The target is a bacterial Pleckstrin homology domain-containing protein from Buchananella hordeovulneris: MSWFAVNKLEMVDICDISAEFSPVLMENERVVLGFKGIRDAVVFTDRRVLFMNRQGLTGKKTAYTTIPYTRIQAFELETAGTLDIDSEVKMWVAGLGAARLCFTPGTFIYGIGELLNEKCLNY

The starting binder is a nanobody: QVQLQESGGGLVQSGGSLRLSCAASRNKLIAFKWGWYRQAPGNQRELVASISLGGTTKYVDSVKGRFTISRDIAENTVYLQMNSLNPEDTAVYYCKGSYYVGPTPKDYWGKGTQVTVSS

Structure prediction before any mutation:
């Protein structure tokens, strides 16, 4: 069961998406990958996976959710294969369950895997 | 299709410095790995330095401590700062970007820039 899920994520320009996260980014924090869905966005930074969710009918309420790379116990990449299906990334956080990211077809999922390998397996 | 263009090569005296730049054409892809390679006449092209999407760098032993690879992901540009150059560093320097376009990664190469170090 997913604790947290975002869908229809599409890669976007880092400069544009970084401005949307500016209220919560640390001064020297750099966005590495950025993805945007209908009401949601996800950035992978040099420190964490950071979610933005617009809430309510007006969309004026915003939630920012942080998953530090050091708190990811396990992650899974599920590729689209040869079928026309979405790709997925799951990240398990202790006590919370899985965060599930669903991407549009053709999305840069292997690049996400390389980044997670580097950030989560580096001790 | 990604096109890579190097710049910053030239002639420099031994002990000098040069900074190479490699700009990628605008595209919807981000390289998961960038590399600088060099090829002297009569030799095979060799890796000089690489940098991953997460920022991990690797260098061939002969350039450690003298060369620094860096990148600007937003500008699709990778750099090679070359200090304490010696004549053995003379070569054509090539930029390579590795991209996931489908299930198999694709490598794209620049046309190269000449670096000549005089004694």
């Amino acid at each position: 069961m997913s604790w947290f899920a975002v869908n229809k994520l599409e890669m976007v320009d880092i400069c544009d998406i970084s401005a949307e996260f500016s209220p919560v980014l640390m001064e020297n924090e750099r966005v590495v990958l950025g993805f945007k869905g209908i009401r949601d966005a996800v950035v992978f930074t040099d420190r964490r996976v950071l979610f933005m969710n617009r809430q309510g009918l007006t969309g004026k309420k915003t939630a920012y959710t942080t998953i530090p790379y050091t708190r990811i116990q396990a992650f899974e990449l599920e590729t689209a294969g040869t079928l026309d299906i979405d790709s997925e990334v799951k990240m398990w956080v202790a006590g919370l369950g899985a965060a599930r990211l669903c991407f549009t077809p053709g999305t840069f999922i292997y690049g996400i895997g390389e980044l997670l390998n580097e950030k989560c397996l580096n001790y | 299709q990604v096109q890579l263009q190097e710049s910053g090569g030239g002639l420099v005296q031994s002990g000098g410095s040069l900074r190479l730049s490699c700009a990628a054409s605008r595209n919807k892809l981000i390289a998961f790995k960038w590399g600088w390679y060099r090829q002297a006449p009569g030799n095979q092209r060799e890796l000089v330095a690489s940098i991953s999407l997460g920022g991990t760098t690797k260098y061939v032993d002969s350039v450690k401590g003298r060369f620094t690879i860096s990148r600007d992901i937003a500008e699709n540009t990778v750099y090679l700062q070359m200090n304490s150059l010696n004549p053995e560093d003379t070569a054509v320097y090539y930029c390579k970007g590795s991209y996931y376009v489908g299930p198999t990664p694709k490598d794209y190469w620049g046309k190269g820039t000449q670096v000549t170090v005089s004694s």

The site combines a helical stretch of the target (Y110, G111, E114, E118) with hydrophobic residues nearby (M11, I14, V32, L33, F108). The binder's CDR2 hydrogen bonds to E118 through S52, G54, G55 and T56, while its I30 (CDR1), L53 (CDR2), I73 (framework) and Y100 (CDR3) supply packing. Numbering is sequential along each chain, with no antibody scheme, and every substitution is in the binder. All structures and binding effects here are computed predictions and may be mistaken.

## Round 1: T56D

T56D scores far below the starting design. T56 hydrogen bonds to the target's E118 through both backbone and side chain, whereas the variant cannot be placed reliably. Aspartate probably puts a repelling charge where a hydroxyl served the glutamate.

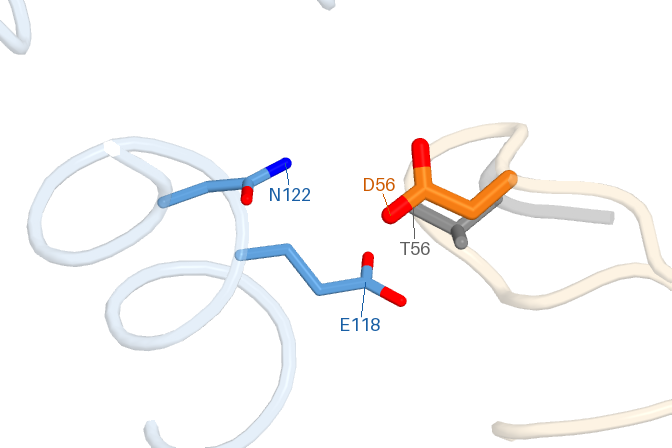
T56D near the target's E118 and N122, with the old side chain gray, the new one orange and target residues blue. Dashes in these pictures mark polar contacts in a single prediction; the description keeps to bonds found in a majority of the models.

## Round 2: G54D

The predicted effect of G54D is strongly negative. G54 offers a backbone hydrogen bond to the target's E118, and with aspartate no dependable binding mode emerges. Either the charge or the added bulk could be responsible.

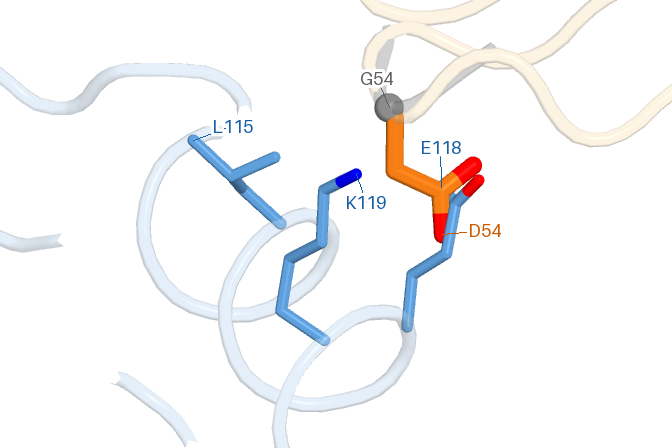
G54D laid onto the earlier pose, with the target's L115, E118 and K119.

## Round 3: L53F

L53F also lands far below the start. Leucine nestles against the target's V32, L33 and F108, but the phenylalanine variant has no trustworthy placement. Both are hydrophobic, so the rigid ring may simply be the wrong size or shape.

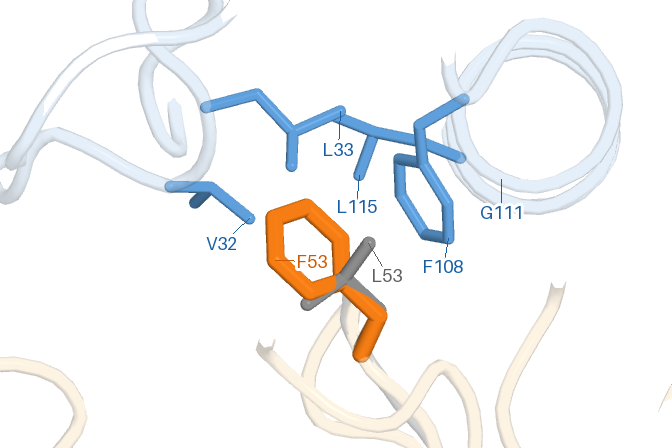
L53F laid onto the earlier pose, with the target's V32, L33, F108, G111 and L115.

## Round 4: G54K

With G54K, the predicted effect is large and negative. Lysine might seem a natural partner for the target's E118, yet glycine's backbone bond gives way to an uncertain pose. Since both charges fare badly, lack of room is the likelier explanation.

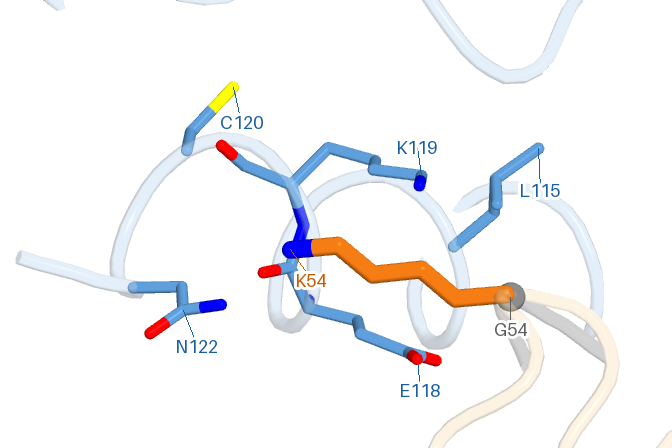
G54K laid onto the earlier pose, with the target's L115, E118, K119, C120 and N122.

## Round 5: F32W and P103D

Together, F32W and P103D score above the start. In CDR1, F32 only grazes the target's F108 and E114, whereas W32 rests against E114. In CDR3, P103 merely brushes the target's Y110, whereas D103 lies against it and forms a hydrogen bond. Either firmer contact could explain the gain, and both substitutions enter the running best.

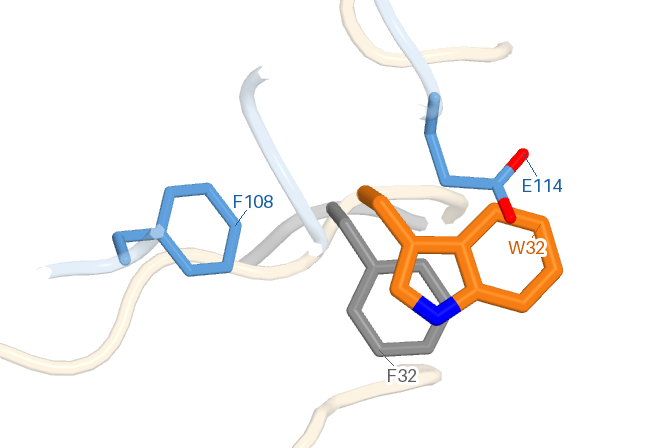
F32W with the target's F108 and E114.

## Round 6: Y100R and D103R

Y100R with D103R scores below the running best. R100 contacts the target's F108 and Y110 but lacks the hydrogen bond Y100 now makes to E114. R103 stays against Y110, trading its hydrogen bond there for one to the target's A80 backbone. The new contacts apparently do not repay the losses, though the cost cannot be assigned to either arginine.

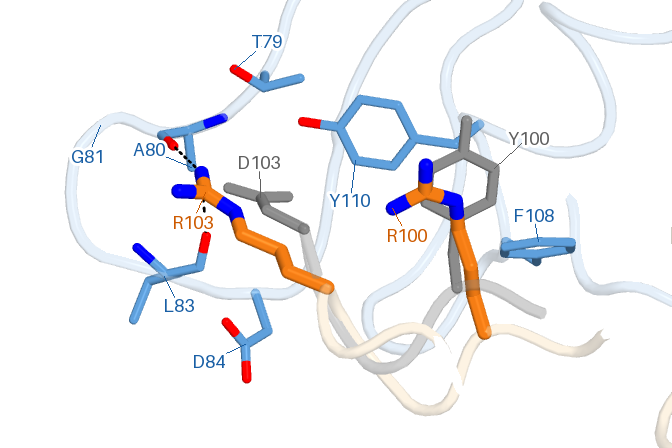
Y100R and D103R with the target's T79, A80, G81, L83, D84, F108 and Y110.

## Round 7: I30F and Y100F

Combining I30F and Y100F has a strongly negative predicted effect. Beforehand, the binder's I30 touches the target's M11 and F108, and Y100 touches Y110 and bonds to E114. Afterwards, the pose is unreliable. Crowding at position 30 and loss of the tyrosine hydroxyl are both possible causes.

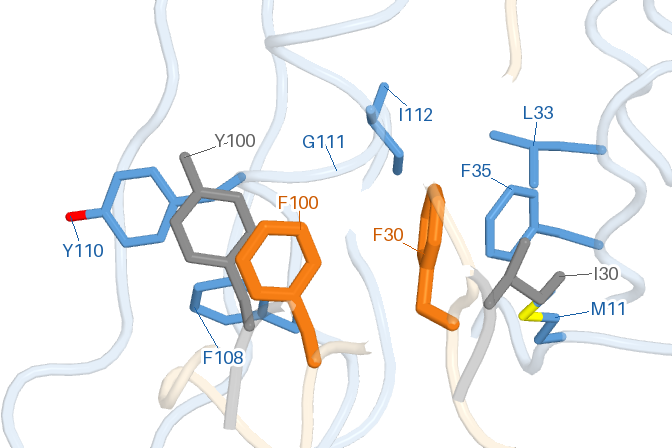
I30F and Y100F with the target's M11, L33, F35, F108, Y110, G111 and I112.

## Round 8: G54E

G54E falls far below the running best. Here the G54 backbone bonds to the target's E118 and K119, while the glutamate variant finds no convincing position. A longer acid does not rescue the position, which again suggests crowding.

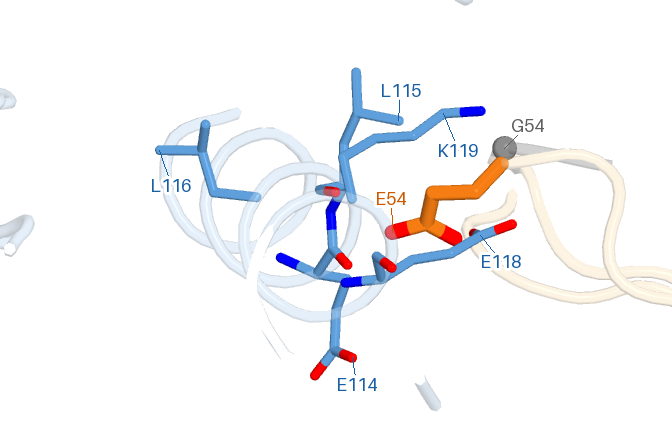
G54E laid onto the earlier pose, with the target's E114, L115, L116, E118 and K119.

## Round 9: L53K

For L53K, the predicted effect is heavily negative. Leucine's contacts with the target's V32 and L33 give way to an ill-defined complex. Burying a charge among hydrophobic residues is costly, and together with L53F this suggests the spot selects for both shape and nonpolar character.

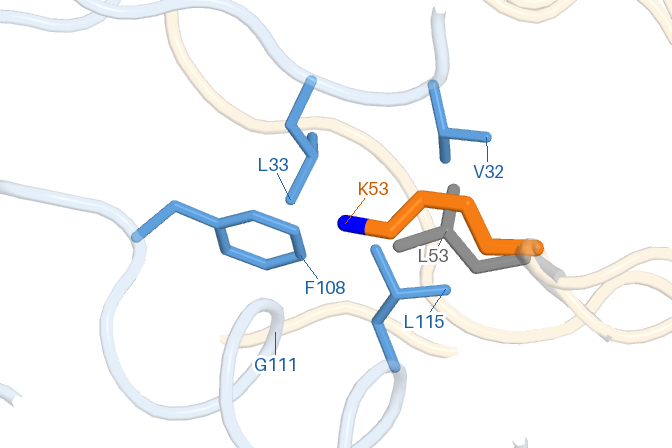
L53K laid onto the earlier pose, with the target's V32, L33, F108, G111 and L115.

## Round 10: K28R and Y100W

K28R plus Y100W scores about level with the running best, and neither is kept. Binder residue 28 hardly reaches the target's M11 in either form. W100 keeps the contact with Y110 but drops the hydrogen bond to E114, so that bond seems dispensable, at least with a larger ring present.

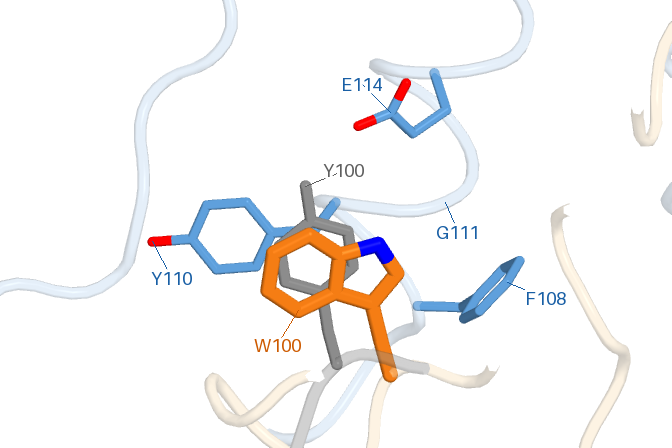
Y100W with the target's F108, Y110, G111 and E114.

## Round 11: G54V

G54V scores far below the running best. Valine touches the target's L115, E118 and K119, but glycine's backbone bonds to E118 and K119 disappear. The binder's G55 and T56 also lose their backbone bonds to E118, and its A74 loses contact with the target's I14. Even a modest, uncharged side chain seems to push the loop off the helix.

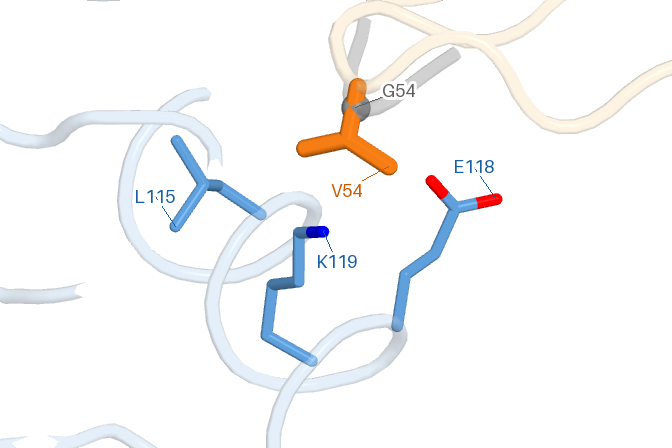
G54V with the target's L115, E118 and K119.

## Round 12: G55F

G55F has a positive predicted effect and joins the running best. Glycine offers only a backbone bond to the target's E118. That bond is absent from this model, but the new ring lies against the target's R30 and V32. Unlike its neighbor, position 55 apparently has room to cover more surface, and an aromatic ring suits both arginine and valine.

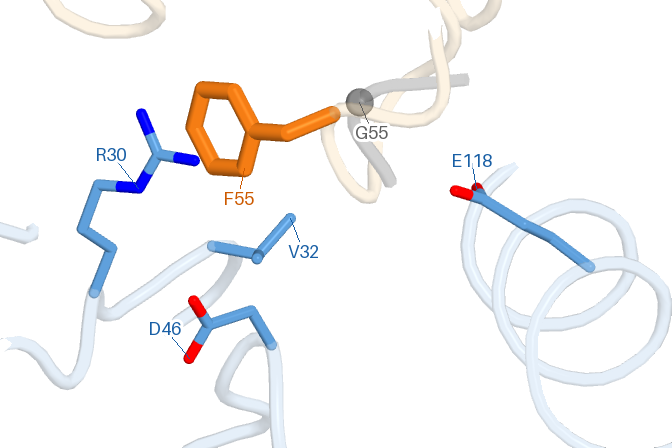
G55F with the target's R30, V32, D46 and E118.

## Round 13: S52R

S52R scores above the running best and is carried forward. Serine hydrogen bonds to the target's E118, whereas arginine lies along E118 and forms a salt bridge with E114. The binder's L53 gains a backbone bond to E118, and F55 now reaches the target's D46. A long, positive side chain plausibly suits these two glutamates, one helical turn apart.

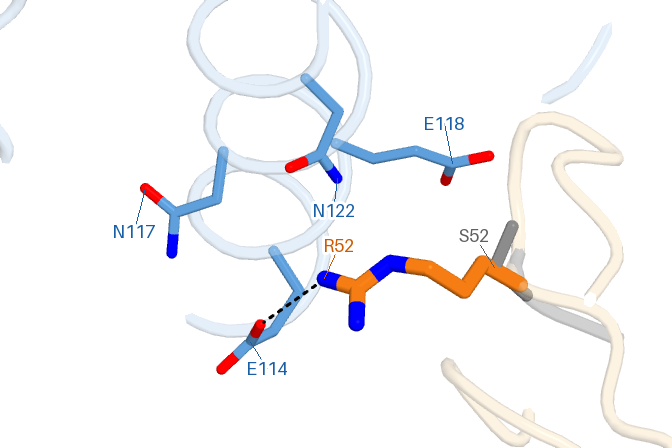
S52R with the target's E114, N117, E118 and N122.

## Round 14: F55D and D103V

The pair F55D and D103V comes in far below the running best. D55 keeps the backbone bond to E118 that F55 now shows and forms a salt bridge with the target's R30, but gives up the ring's packing against R30, V32 and D46. The binder's R71 also ends up near the like-charged R30. V103 touches the target's Y110 as D103 does. Lost packing and repulsion may outweigh the salt bridge, although D103V could contribute.

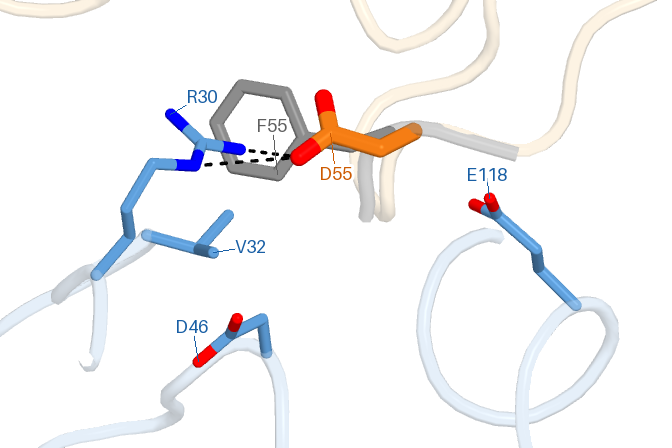
F55D with the target's R30, V32, D46 and E118.

## Round 15: Y100V

On its own, Y100V has a large negative predicted effect. Tyrosine lies against the target's Y110 and E114 and hydrogen bonds to the latter, while valine touches F108 and Y110 and loses E114. Since tryptophan is tolerated earlier without that bond, the missing large ring probably matters more.

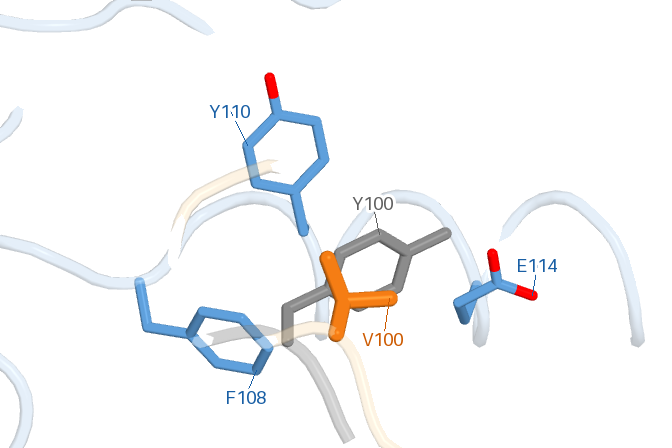
Y100V with the target's F108, Y110 and E114.

## Round 16: R52T and D103R

R52T with D103R scores below the running best. Threonine restores a serine-like hydrogen bond to the target's E118, but the E114 salt bridge and the backbone bond from the binder's L53 are lost. R103 touches the target's Y110 just as D103 does. This looks like round 13 in reverse, though D103R may share the cost.

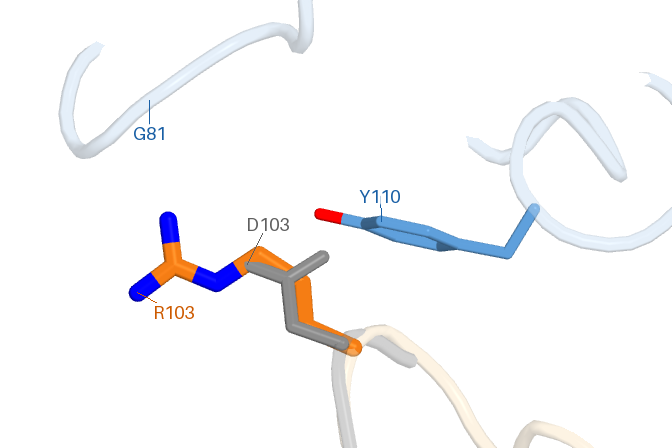
D103R with the target's G81 and Y110.

## Round 17: F55L

The predicted effect of F55L is roughly neutral, so F55 stays. Leucine keeps the contacts with the target's R30, V32 and D46 and the backbone bond to E118, while the binder's L53 shifts from V32 to L115. Hydrophobic bulk appears sufficient here, aromatic or not.

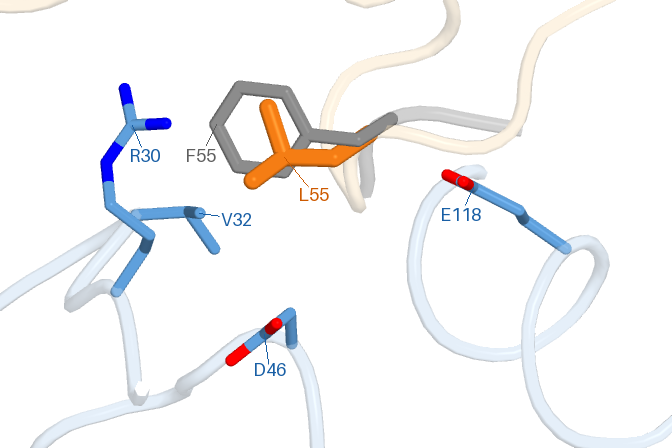
F55L with the target's R30, V32, D46 and E118.

## Round 18: W32F

Reverting with W32F scores about the same as the running best, which keeps W32. Either ring rests against the target's E114. This hints that P103D supplies the gain in round 5, but CDR2 has since changed and D103 no longer shows its hydrogen bond to Y110, so the credit remains uncertain.

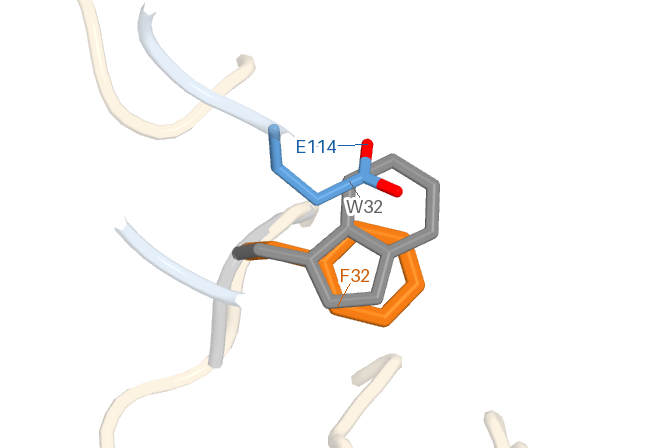
W32F with the target's E114.

## The resulting design

The best design overall carries F32W, S52R, G55F and P103D. It scores far above the start, and its interface is predicted with confidence.

Final sequence: QVQLQESGGGLVQSGGSLRLSCAASRNKLIAWKWGWYRQAPGNQRELVASIRLGFTTKYVDSVKGRFTISRDIAENTVYLQMNSLNPEDTAVYYCKGSYYVGDTPKDYWGKGTQVTVSS

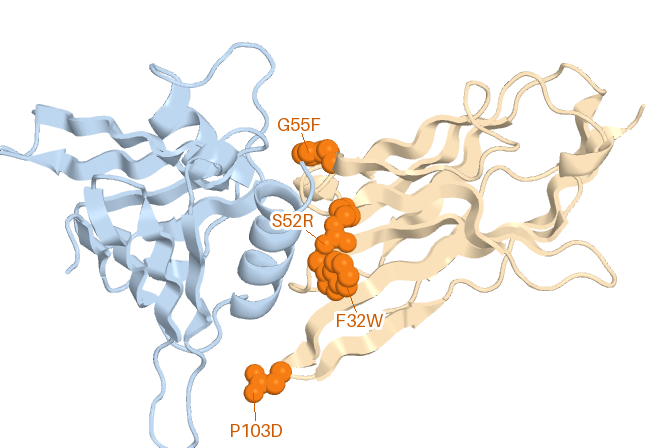
The final complex, with the target pale blue, the binder pale orange and side chains that differ from the start as orange spheres.

## What this target wants

The predictions favor a CDR2 that fits closely around the target's E118, with backbone hydrogen bonds from binder positions 53 to 56. They prefer arginine at 52 to reach the target's E114, leucine at 53 against V32 and L33, and glycine at 54. Position 55 does best with phenylalanine or leucine over the target's R30, V32 and D46, and threonine suits 56.

Elsewhere, they favor tyrosine or perhaps tryptophan at binder position 100 against the target's Y110, and either phenylalanine or tryptophan at 32 against E114. The binder's D103, I30 and I73 complete the modelled interface, but none is tested alone.

The predictions argue against any side chain tried at 54, phenylalanine or lysine at 53, an acid at 56 and valine at 100. They also suggest caution about trading hydrophobic coverage at 55 for a salt bridge.